The target is a peroxiredoxin from Brevibacteriaceae.

Target sequence: MTVVRLAAGDAAPPFDLDSGQGPRLTLEELERDHSRLLLVFYPFAFSPVCDSELAELAGMQEELAATGTGVAAISTDPKYALAAFAAERDLRFPLLSDFWPHGATAQAYGTFDDSRGTALRGTFLIRQGRLLAAEVGPAGQARDFRAFLAARSPHH

Starting minibinder: MQIFKFQYGDYVWYVVETGSSKNEEDLEELKKKFPNAEEVFFDEDERAYVLKFRNKKTGKKYYRGKAASFEDLKKIIER

Predicted structure:
């Protein structure tokens, strides 16, 4: 019944998720080496829209590093599928598995699609455990990550 | 049951999510039904059964589907 809607200033829900490329990661660990974290939810690996979006993020890594922005992406795929996805697409940022409890992290962030059992296209910018920005978009429409980040420039 | 099939390394992987904790009878049934799987185990963190088959990489990279039973799963894996 209650729909979770997060906004700037809210506490970022914590998590402890398996990653496709390594050990489990917490929100706190992801924030450790960056001034802010771009957290990207997407419906599932290997889909055309997800491919283009994650390739865009991979191509933005120098740009993101220049602003102290880390990246992690979350879907409800099992960690083994995410490992295959990251290897095939040469994705260097963490891909986190919200597989079990299924969709629990996406649900806490208000970006879970109950009807499909997958994440919506939620985009969150986090600093010191609090949201700087939050947007949740429909599953079928690609996001504009540069526009999202431009609204929250560190110099703005 | 949700089924995720993908190719990684020298294996074709199937991850089978049942929504339940580990069931030893189900694990033994899976091992019996798939004697050609190199590994069959339950992953506690994923709450899913994992089957790994060593074979040549052919077919689709990734498949997401559903099965009504382990017998249905066998038909999906063997087609």
């Amino acid at each position: 019944m209650t729909v979770v809607r997060l906004a700037a200033g809210d506490a970022a829900p914590p998590f402890d998720l398996d990653s496709g490329q390594g050990p489990r990661l917490t929100l706190e660990e992801l924030e450790r080496d960056h001034s802010r974290l771009l957290l990207v939810f997407y419906p599932f690996a290997f889909s055309p829209v997800c491919d283009s979006e994650l390739a865009e993020l991979a191509g933005m890594q120098e740009e993101l590093a220049a602003t102290g922005t880390g990246v992690a992406a979350i879907s409800t795929d099992p960690k083994y599928a995410l490992a295959a996805f990251a290897a095939e697409r040469d994705l260097r940022f963490p891909l986190l598995s919200d597989f079990w409890p299924h969709g629990a992290t996406a649900q806490a962030y208000g970006t879970f699609d109950d009807s499909r059992g997958t994440a919506l296209r939620g985009t969150f910018l986090i600093r010191q455990g609090r949201l700087l920005a939050a947007e949740v978009g429909p599953a079928g429409q690609a996001r504009d990550f540069r526009a999202f980040l431009a609204a929250r420039s560190p110099h703005h | 049951m949700q089924i995720f099939k993908f190719q990684y390394g020298d294996y074709v992987w199937y991850v089978v999510e049942t929504g339940s904790s580990k069931n030893e009878e189900d694990l033994e049934e899976l091992k019996k039904k798939f004697p050609n799987a190199e590994e069959v185990f339950f992953d506690e963190d994923e709450r899913a059964y994992v089957l790994k088959f060593r074979n040549k990489k052919t077919g689709k990279k990734y498949y997401r589907g559903k099965a009504a039973s382990f017998e249905d799963l066998k038909k999906i894996i063997e087609r």

Nothing here is measured in a lab: every structure and every outcome is a computer prediction.

## Variant 1: positions 46 and 47

We begin by changing the binder's glutamate 46 to tyrosine and arginine 47 to glutamine. Glu46 lies against target Pro78, Lys79 and Phe99, and Arg47 against target Trp100. The way I see it, the pair is a predicted loss for binding. No reliable complex emerges, so I can't blame either mutation, and the starting sequence remains our working design.

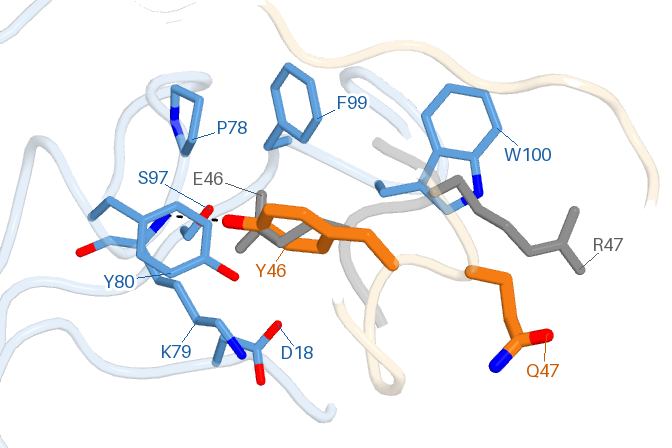
Glutamate 46 to tyrosine and arginine 47 to glutamine, old side chains gray and new ones orange, with target Lys79, Phe99 and Trp100 in blue. Only one of the repeated predictions is pictured each time, with dashes for its possible hydrogen bonds; some don't hold up in repeat predictions, and the text doesn't count them.

## Variant 2: positions 47 and 61

Next come arginine 47 to aspartate, beside target Trp100, and lysine 61 to leucine, where the lysine forms a salt bridge with target Glu88. Engineered into the working design, these mutations loosen predicted binding. The binder's placement is uncertain, and losing either positive side chain could be responsible.

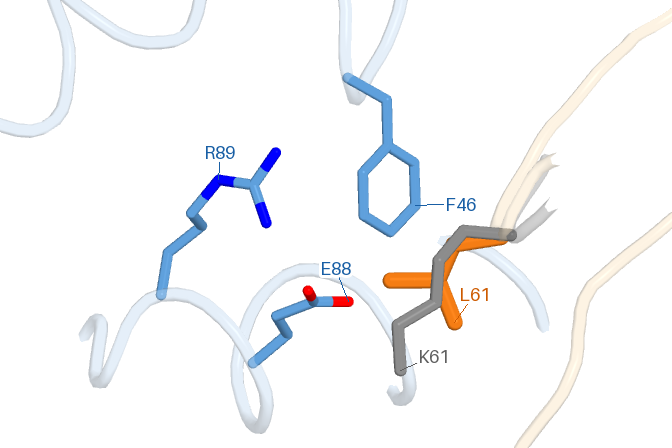
Lysine 61 to leucine, overlaid on the earlier pose near target Phe46 and Glu88.

## Variant 3: positions 4 and 50

Binder Phe4 rests on target Pro78 and Phe99, and Val50 on target Tyr80. We are evaluating phenylalanine 4 to glutamine with valine 50 to lysine, and the result is modelled as a looser binder. Its contacts are unresolved, but both mutations put polar groups at hydrophobic contacts, which may be the cost.

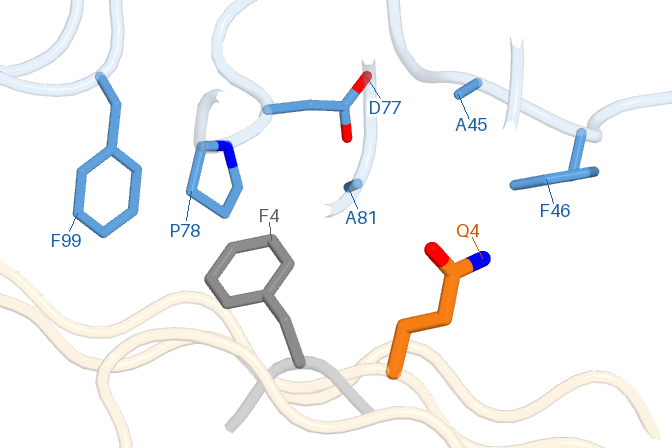
Phenylalanine 4 to glutamine, near target Pro78 and Phe99.

## Variant 4: position 4

Now phenylalanine 4 to asparagine alone removes the ring from target Pro78 and Phe99. This mutant should, by prediction, bind less avidly than the working design. Without a dependable structure, I can only infer that a small amide covers those two rings poorly.

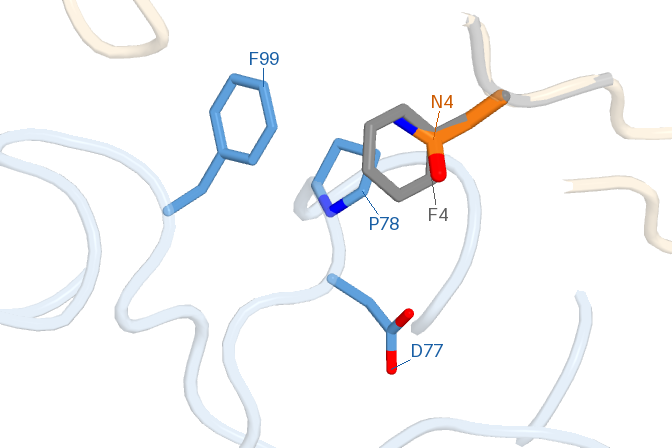
Phenylalanine 4 to asparagine, overlaid on the earlier pose near target Pro78 and Phe99.

## Variant 5: position 8

Binder Tyr8 leans on target Ala83 and Ala84. As I read the prediction, tyrosine 8 to alanine is a non-event for binding, and we leave it behind. The alanine just grazes target Ala84, and binder Tyr62 loses target Ala45, so the ring at position 8 seems dispensable.

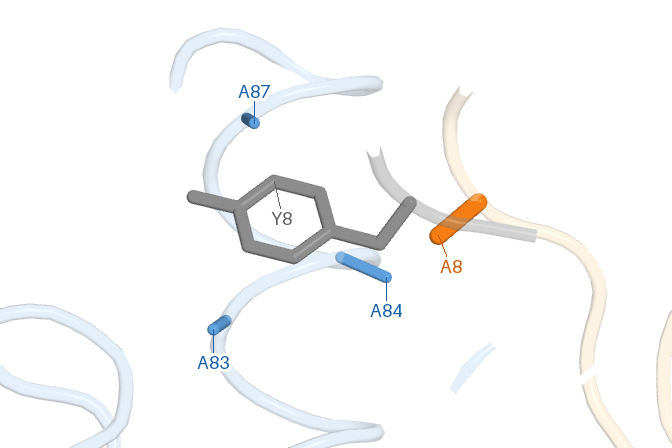
Tyrosine 8 to alanine, facing target Ala83 and Ala84.

## Variant 6: positions 6 and 8

Here we take phenylalanine 6 to isoleucine and tyrosine 8 to histidine. Both rings lie along a target helix, the first on Tyr80, Ala81 and Ala84, the second on Ala83 and Ala84. Together, the mutations tighten predicted binding, and both enter the working design.

Ile6 touches target Ala81, while His8 meets target Ala84 and hydrogen-bonds to Glu88. Binder Tyr62 also settles against target Asp77. Smaller side chains may seat the strand better, though I can't divide the credit.

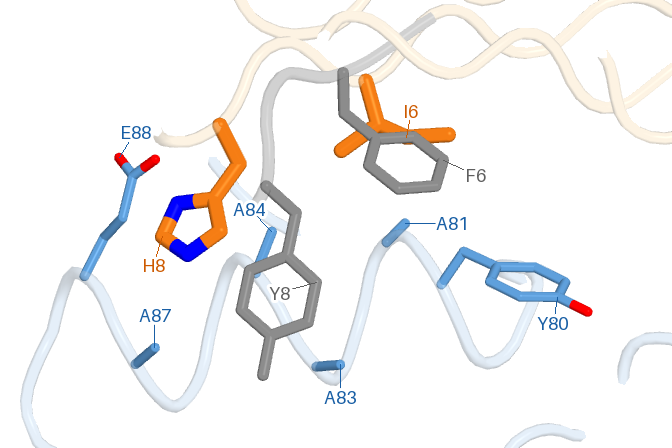
Phenylalanine 6 to isoleucine and tyrosine 8 to histidine, along target Ala81, Ala84 and Glu88.

## Variant 7: position 47

Binder Arg47 lies against target Trp100. It is arginine 47 to tryptophan that is being evaluated, and the result is a looser binder in the prediction. No trustworthy arrangement shows why. Perhaps the target's indole prefers a flexible, positive partner to another rigid ring.

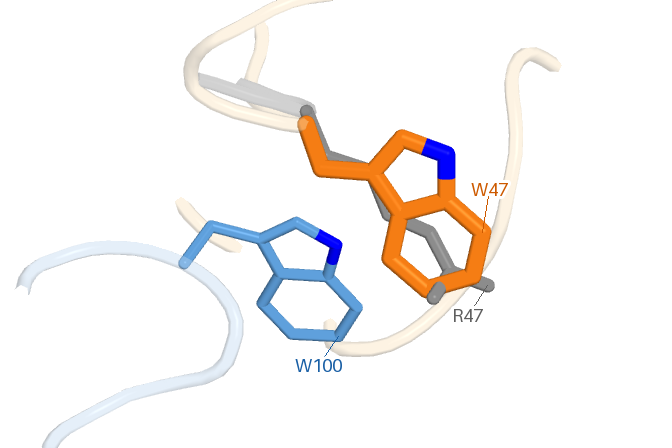
Arginine 47 to tryptophan, beside target Trp100.

## Variant 8: position 46

Binder Glu46, in a loop, touches target Pro78, Lys79 and Phe99, hydrogen-bonds to the Lys79 backbone, and sits near target Asp18. The glutamate 46 to glutamine mutant is expected to bind far more avidly, and it becomes the working design.

Gln46 keeps those contacts and adds hydrogen bonds to target Asp18 and Ser97. Glutamine has nearly glutamate's shape, but it is neutral and can donate hydrogen bonds, so a repulsion between acids probably becomes an attraction.

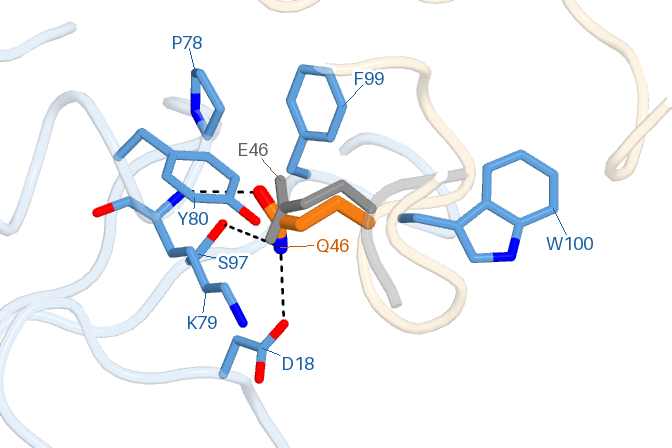
Glutamate 46 to glutamine, among target Asp18, Lys79, Ser97 and Phe99.

## Variant 9: position 13

Trp13, on the binder's second strand, contacts target Tyr80. To my eye, tryptophan 13 to isoleucine is a gain for predicted binding, and we carry it forward. Ile13 still reaches that tyrosine, and binder His8 picks up target Ala83. A compact hydrophobic group may let the sheet fit the helix more comfortably.

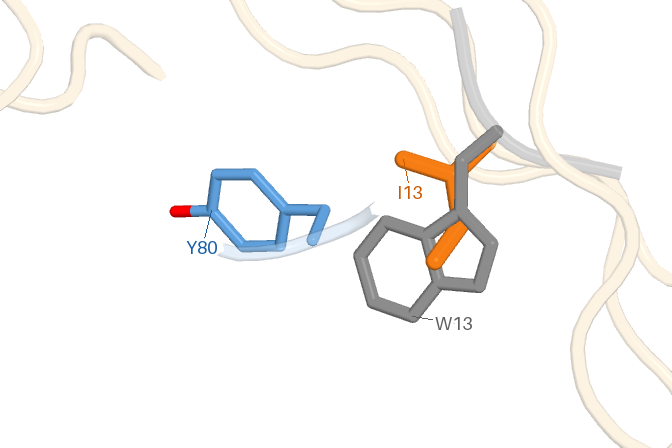
Tryptophan 13 to isoleucine, against target Tyr80.

## Variant 10: position 17

On the same strand, Glu17 touches target Phe99. Built into the working design, glutamate 17 to aspartate preserves computed binding, and is not adopted. The shorter acid still reaches that ring, suggesting that exact length matters little.

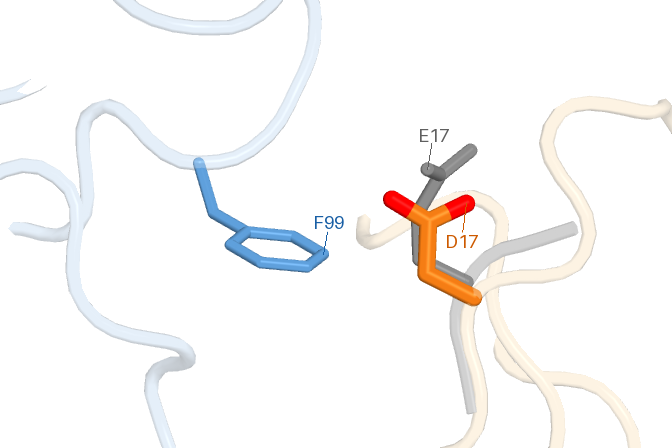
Glutamate 17 to aspartate, beside target Phe99.

## Variant 11: position 6

Binder Ile6 now sits on target Tyr80 and Ala81. We evaluate isoleucine 6 to aspartate, and get a far looser predicted binder. It has no convincing placement, plausibly because a carboxylate is costly to bury against a nonpolar surface.

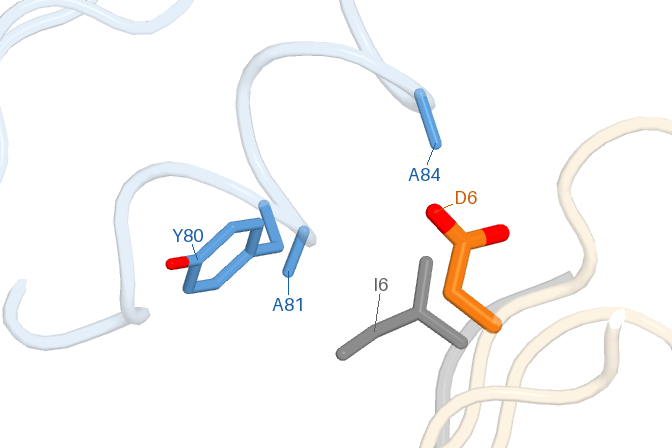
Isoleucine 6 to aspartate, near target Tyr80 and Ala81.

## Variant 12: position 6

At that same contact with target Tyr80 and Ala81, we try isoleucine 6 to tryptophan. This mutant should bind far less avidly, according to the prediction. Trp6 touches target Ala81 and Ala84, but both it and binder Ile13 lose target Tyr80. Binder His8 and Tyr62 shed contacts too, although Ala48 gains target Phe99. The bulk appears to shift the whole sheet.

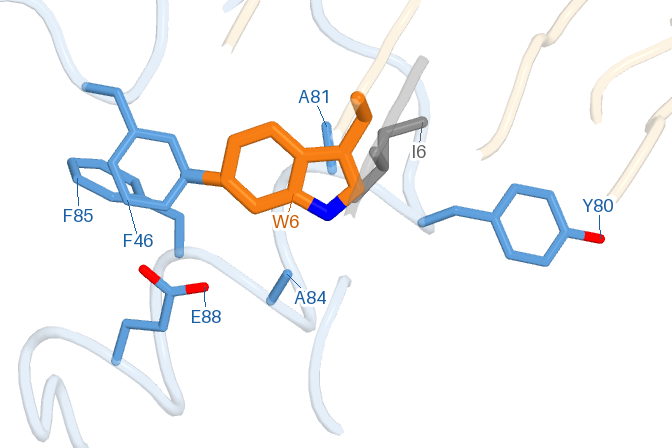
Isoleucine 6 to tryptophan, near target Tyr80, Ala81 and Ala84.

## Variant 13: position 13

Binder Ile13 also rests on target Tyr80. The way I see it, isoleucine 13 to lysine is a large predicted loss for binding. The geometry is unsettled, but since tryptophan and isoleucine both make this contact, I suspect that charge is the problem.

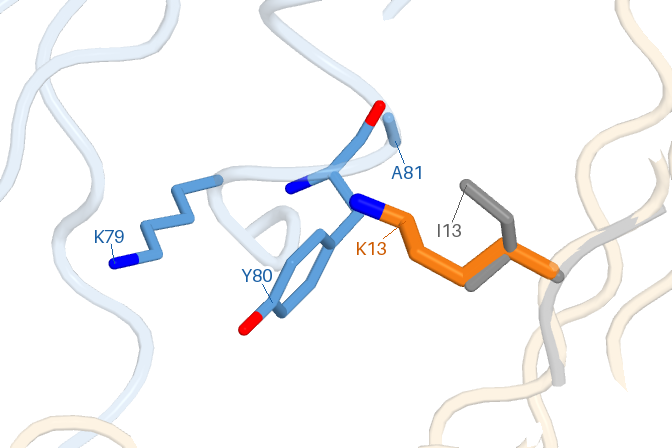
Isoleucine 13 to lysine, overlaid on the earlier pose near target Tyr80.

## Variant 14: positions 8 and 64

Binder His8 touches target Ala83 and Ala84, and Arg64 touches target Phe44. Introduced together, histidine 8 to tyrosine and arginine 64 to isoleucine preserve modelled binding, so the working design stands.

Tyr8 covers the same alanines, while Ile64 finds no lasting partner. Unless the effects cancel, both positions are tolerant, which hints that Ile6 mattered more than His8 in variant 6.

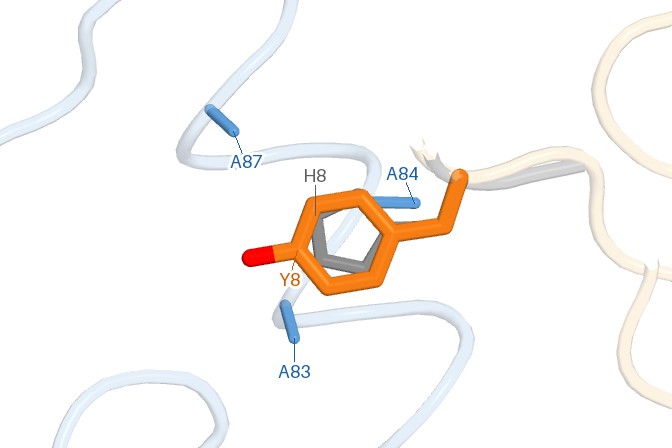
Histidine 8 to tyrosine, facing target Ala83 and Ala84.

## Variant 15: position 15

Binder Val15 lies against target Pro78 and Tyr80. Valine 15 to glutamate is under evaluation, and the result is computed to be a far looser binder.

Glu15 keeps both neighbours, and binder Ile6 even gains contacts. However, hydrogen bonds vanish between binder Asp43 and target Tyr80, and between binder Gln46 and target Asp18. Accommodating the charge probably disturbs this nearby polar network.

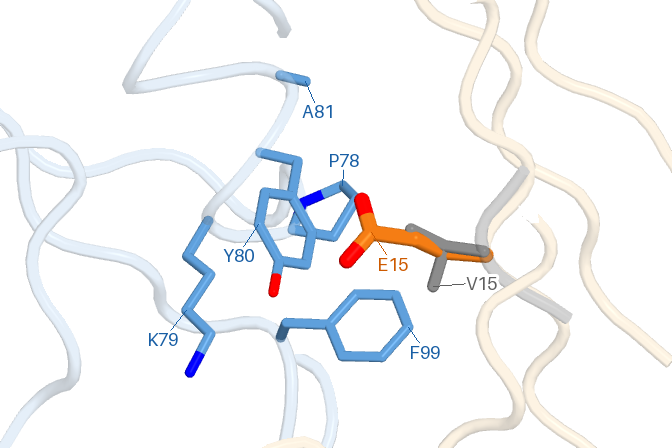
Valine 15 to glutamate, against target Pro78 and Tyr80.

## Variant 16: positions 47 and 62

Now we pair arginine 47 to tyrosine, at target Trp100, with tyrosine 62 to tryptophan. Tyr62 touches target Ala45, Phe46 and Ala81 and hydrogen-bonds to Asp77. The double mutant is expected to bind less avidly. Tyr47 retains target Trp100, but Trp62 keeps only target Phe46, which binder Lys61 loses. The missing hydrogen bond is a suspect, though either mutation could contribute.

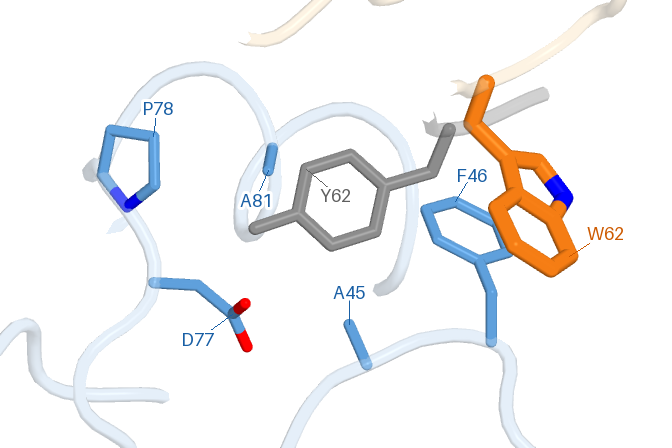
Tyrosine 62 to tryptophan, near target Ala45, Phe46 and Asp77.

## Variant 17: position 43

Binder Asp43 sits near target Asp18, forms a salt bridge with Lys79 and hydrogen-bonds to Tyr80. As I read it, aspartate 43 to phenylalanine is a large loss for predicted binding. The ring touches target Lys79 and Tyr80 but makes neither polar bond. Those bonds apparently outweigh any relief from separating two acids.

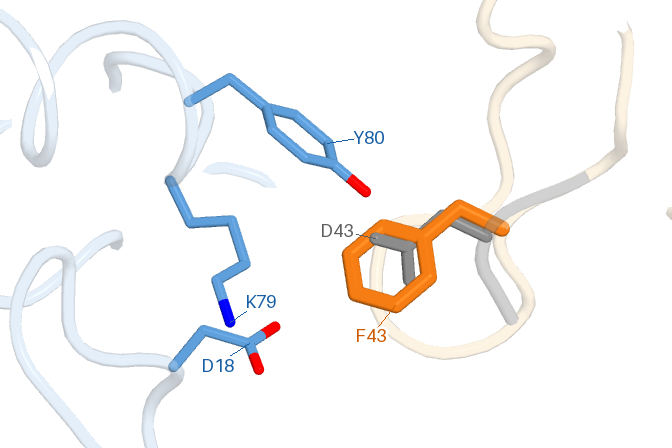
Aspartate 43 to phenylalanine, near target Asp18, Lys79 and Tyr80.

## Variant 18: position 4

We return to binder Phe4, which spans target Pro78 and Phe99. Engineered into the working design, phenylalanine 4 to leucine loosens predicted binding. Leu4 reaches only the proline, and binder Lys61 and Tyr62 lose contacts, despite a new salt bridge from Arg64 to target Asp77. Hydrophobicity seems insufficient without the ring's reach.

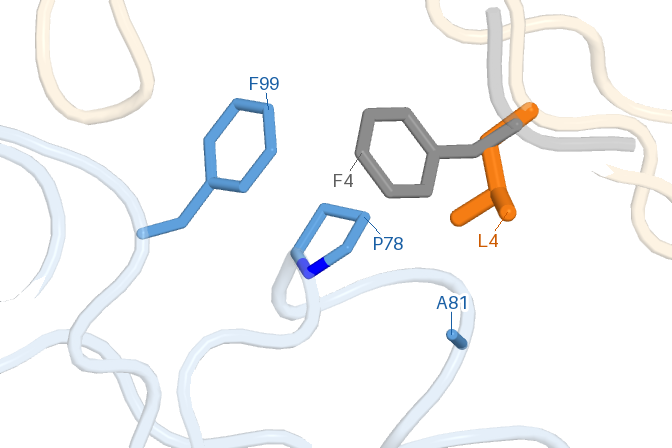
Phenylalanine 4 to leucine, near target Pro78 and Phe99.

## Variant 19: position 62

Binder Tyr62 nestles among target Ala45, Phe46, Asp77 and Ala81. It is tyrosine 62 to serine that we evaluate, and the prediction is a looser binder. Ser62 merely brushes target Phe46. It has a hydroxyl, but presumably needs the ring's length to deliver it to target Asp77.

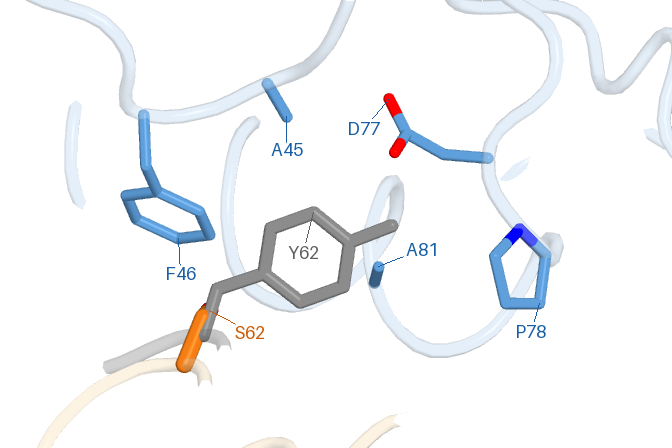
Tyrosine 62 to serine, near target Phe46 and Asp77.

## What the target wants

The best design is variant 9, predicted to bind far better than the start. It carries phenylalanine 6 to isoleucine, tyrosine 8 to histidine, tryptophan 13 to isoleucine and glutamate 46 to glutamine.

Final sequence: MQIFKIQHGDYVIYVVETGSSKNEEDLEELKKKFPNAEEVFFDEDQRAYVLKFRNKKTGKKYYRGKAASFEDLKKIIER

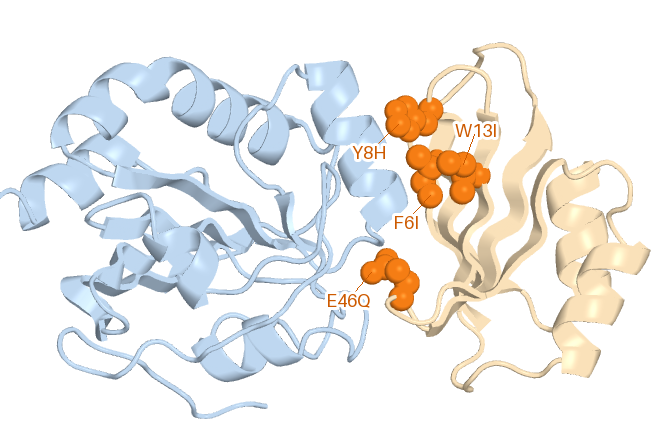
The final complex, with the target pale blue, the binder pale orange and the mutated side chains as orange spheres.

The predictions favor compact hydrophobic side chains at binder positions 6, 13 and 15, surrounding target Tyr80. They favor phenylalanine at 4, spanning target Pro78 and Phe99, and tyrosine at 62, reaching target Asp77. Among the binder's polar residues, they favor Asp43 for target Lys79 and Tyr80, Arg47 for target Trp100, and especially neutral Gln46 for target Asp18 and Ser97.

Binder positions 8, 17 and probably 64 tolerate the changes tried. What the predictions tell us to avoid is charge in the hydrophobic patch, tryptophan at 6 or 47, an acid at 46, a nonpolar ring at 43, and giving up the ring at 4 or 62.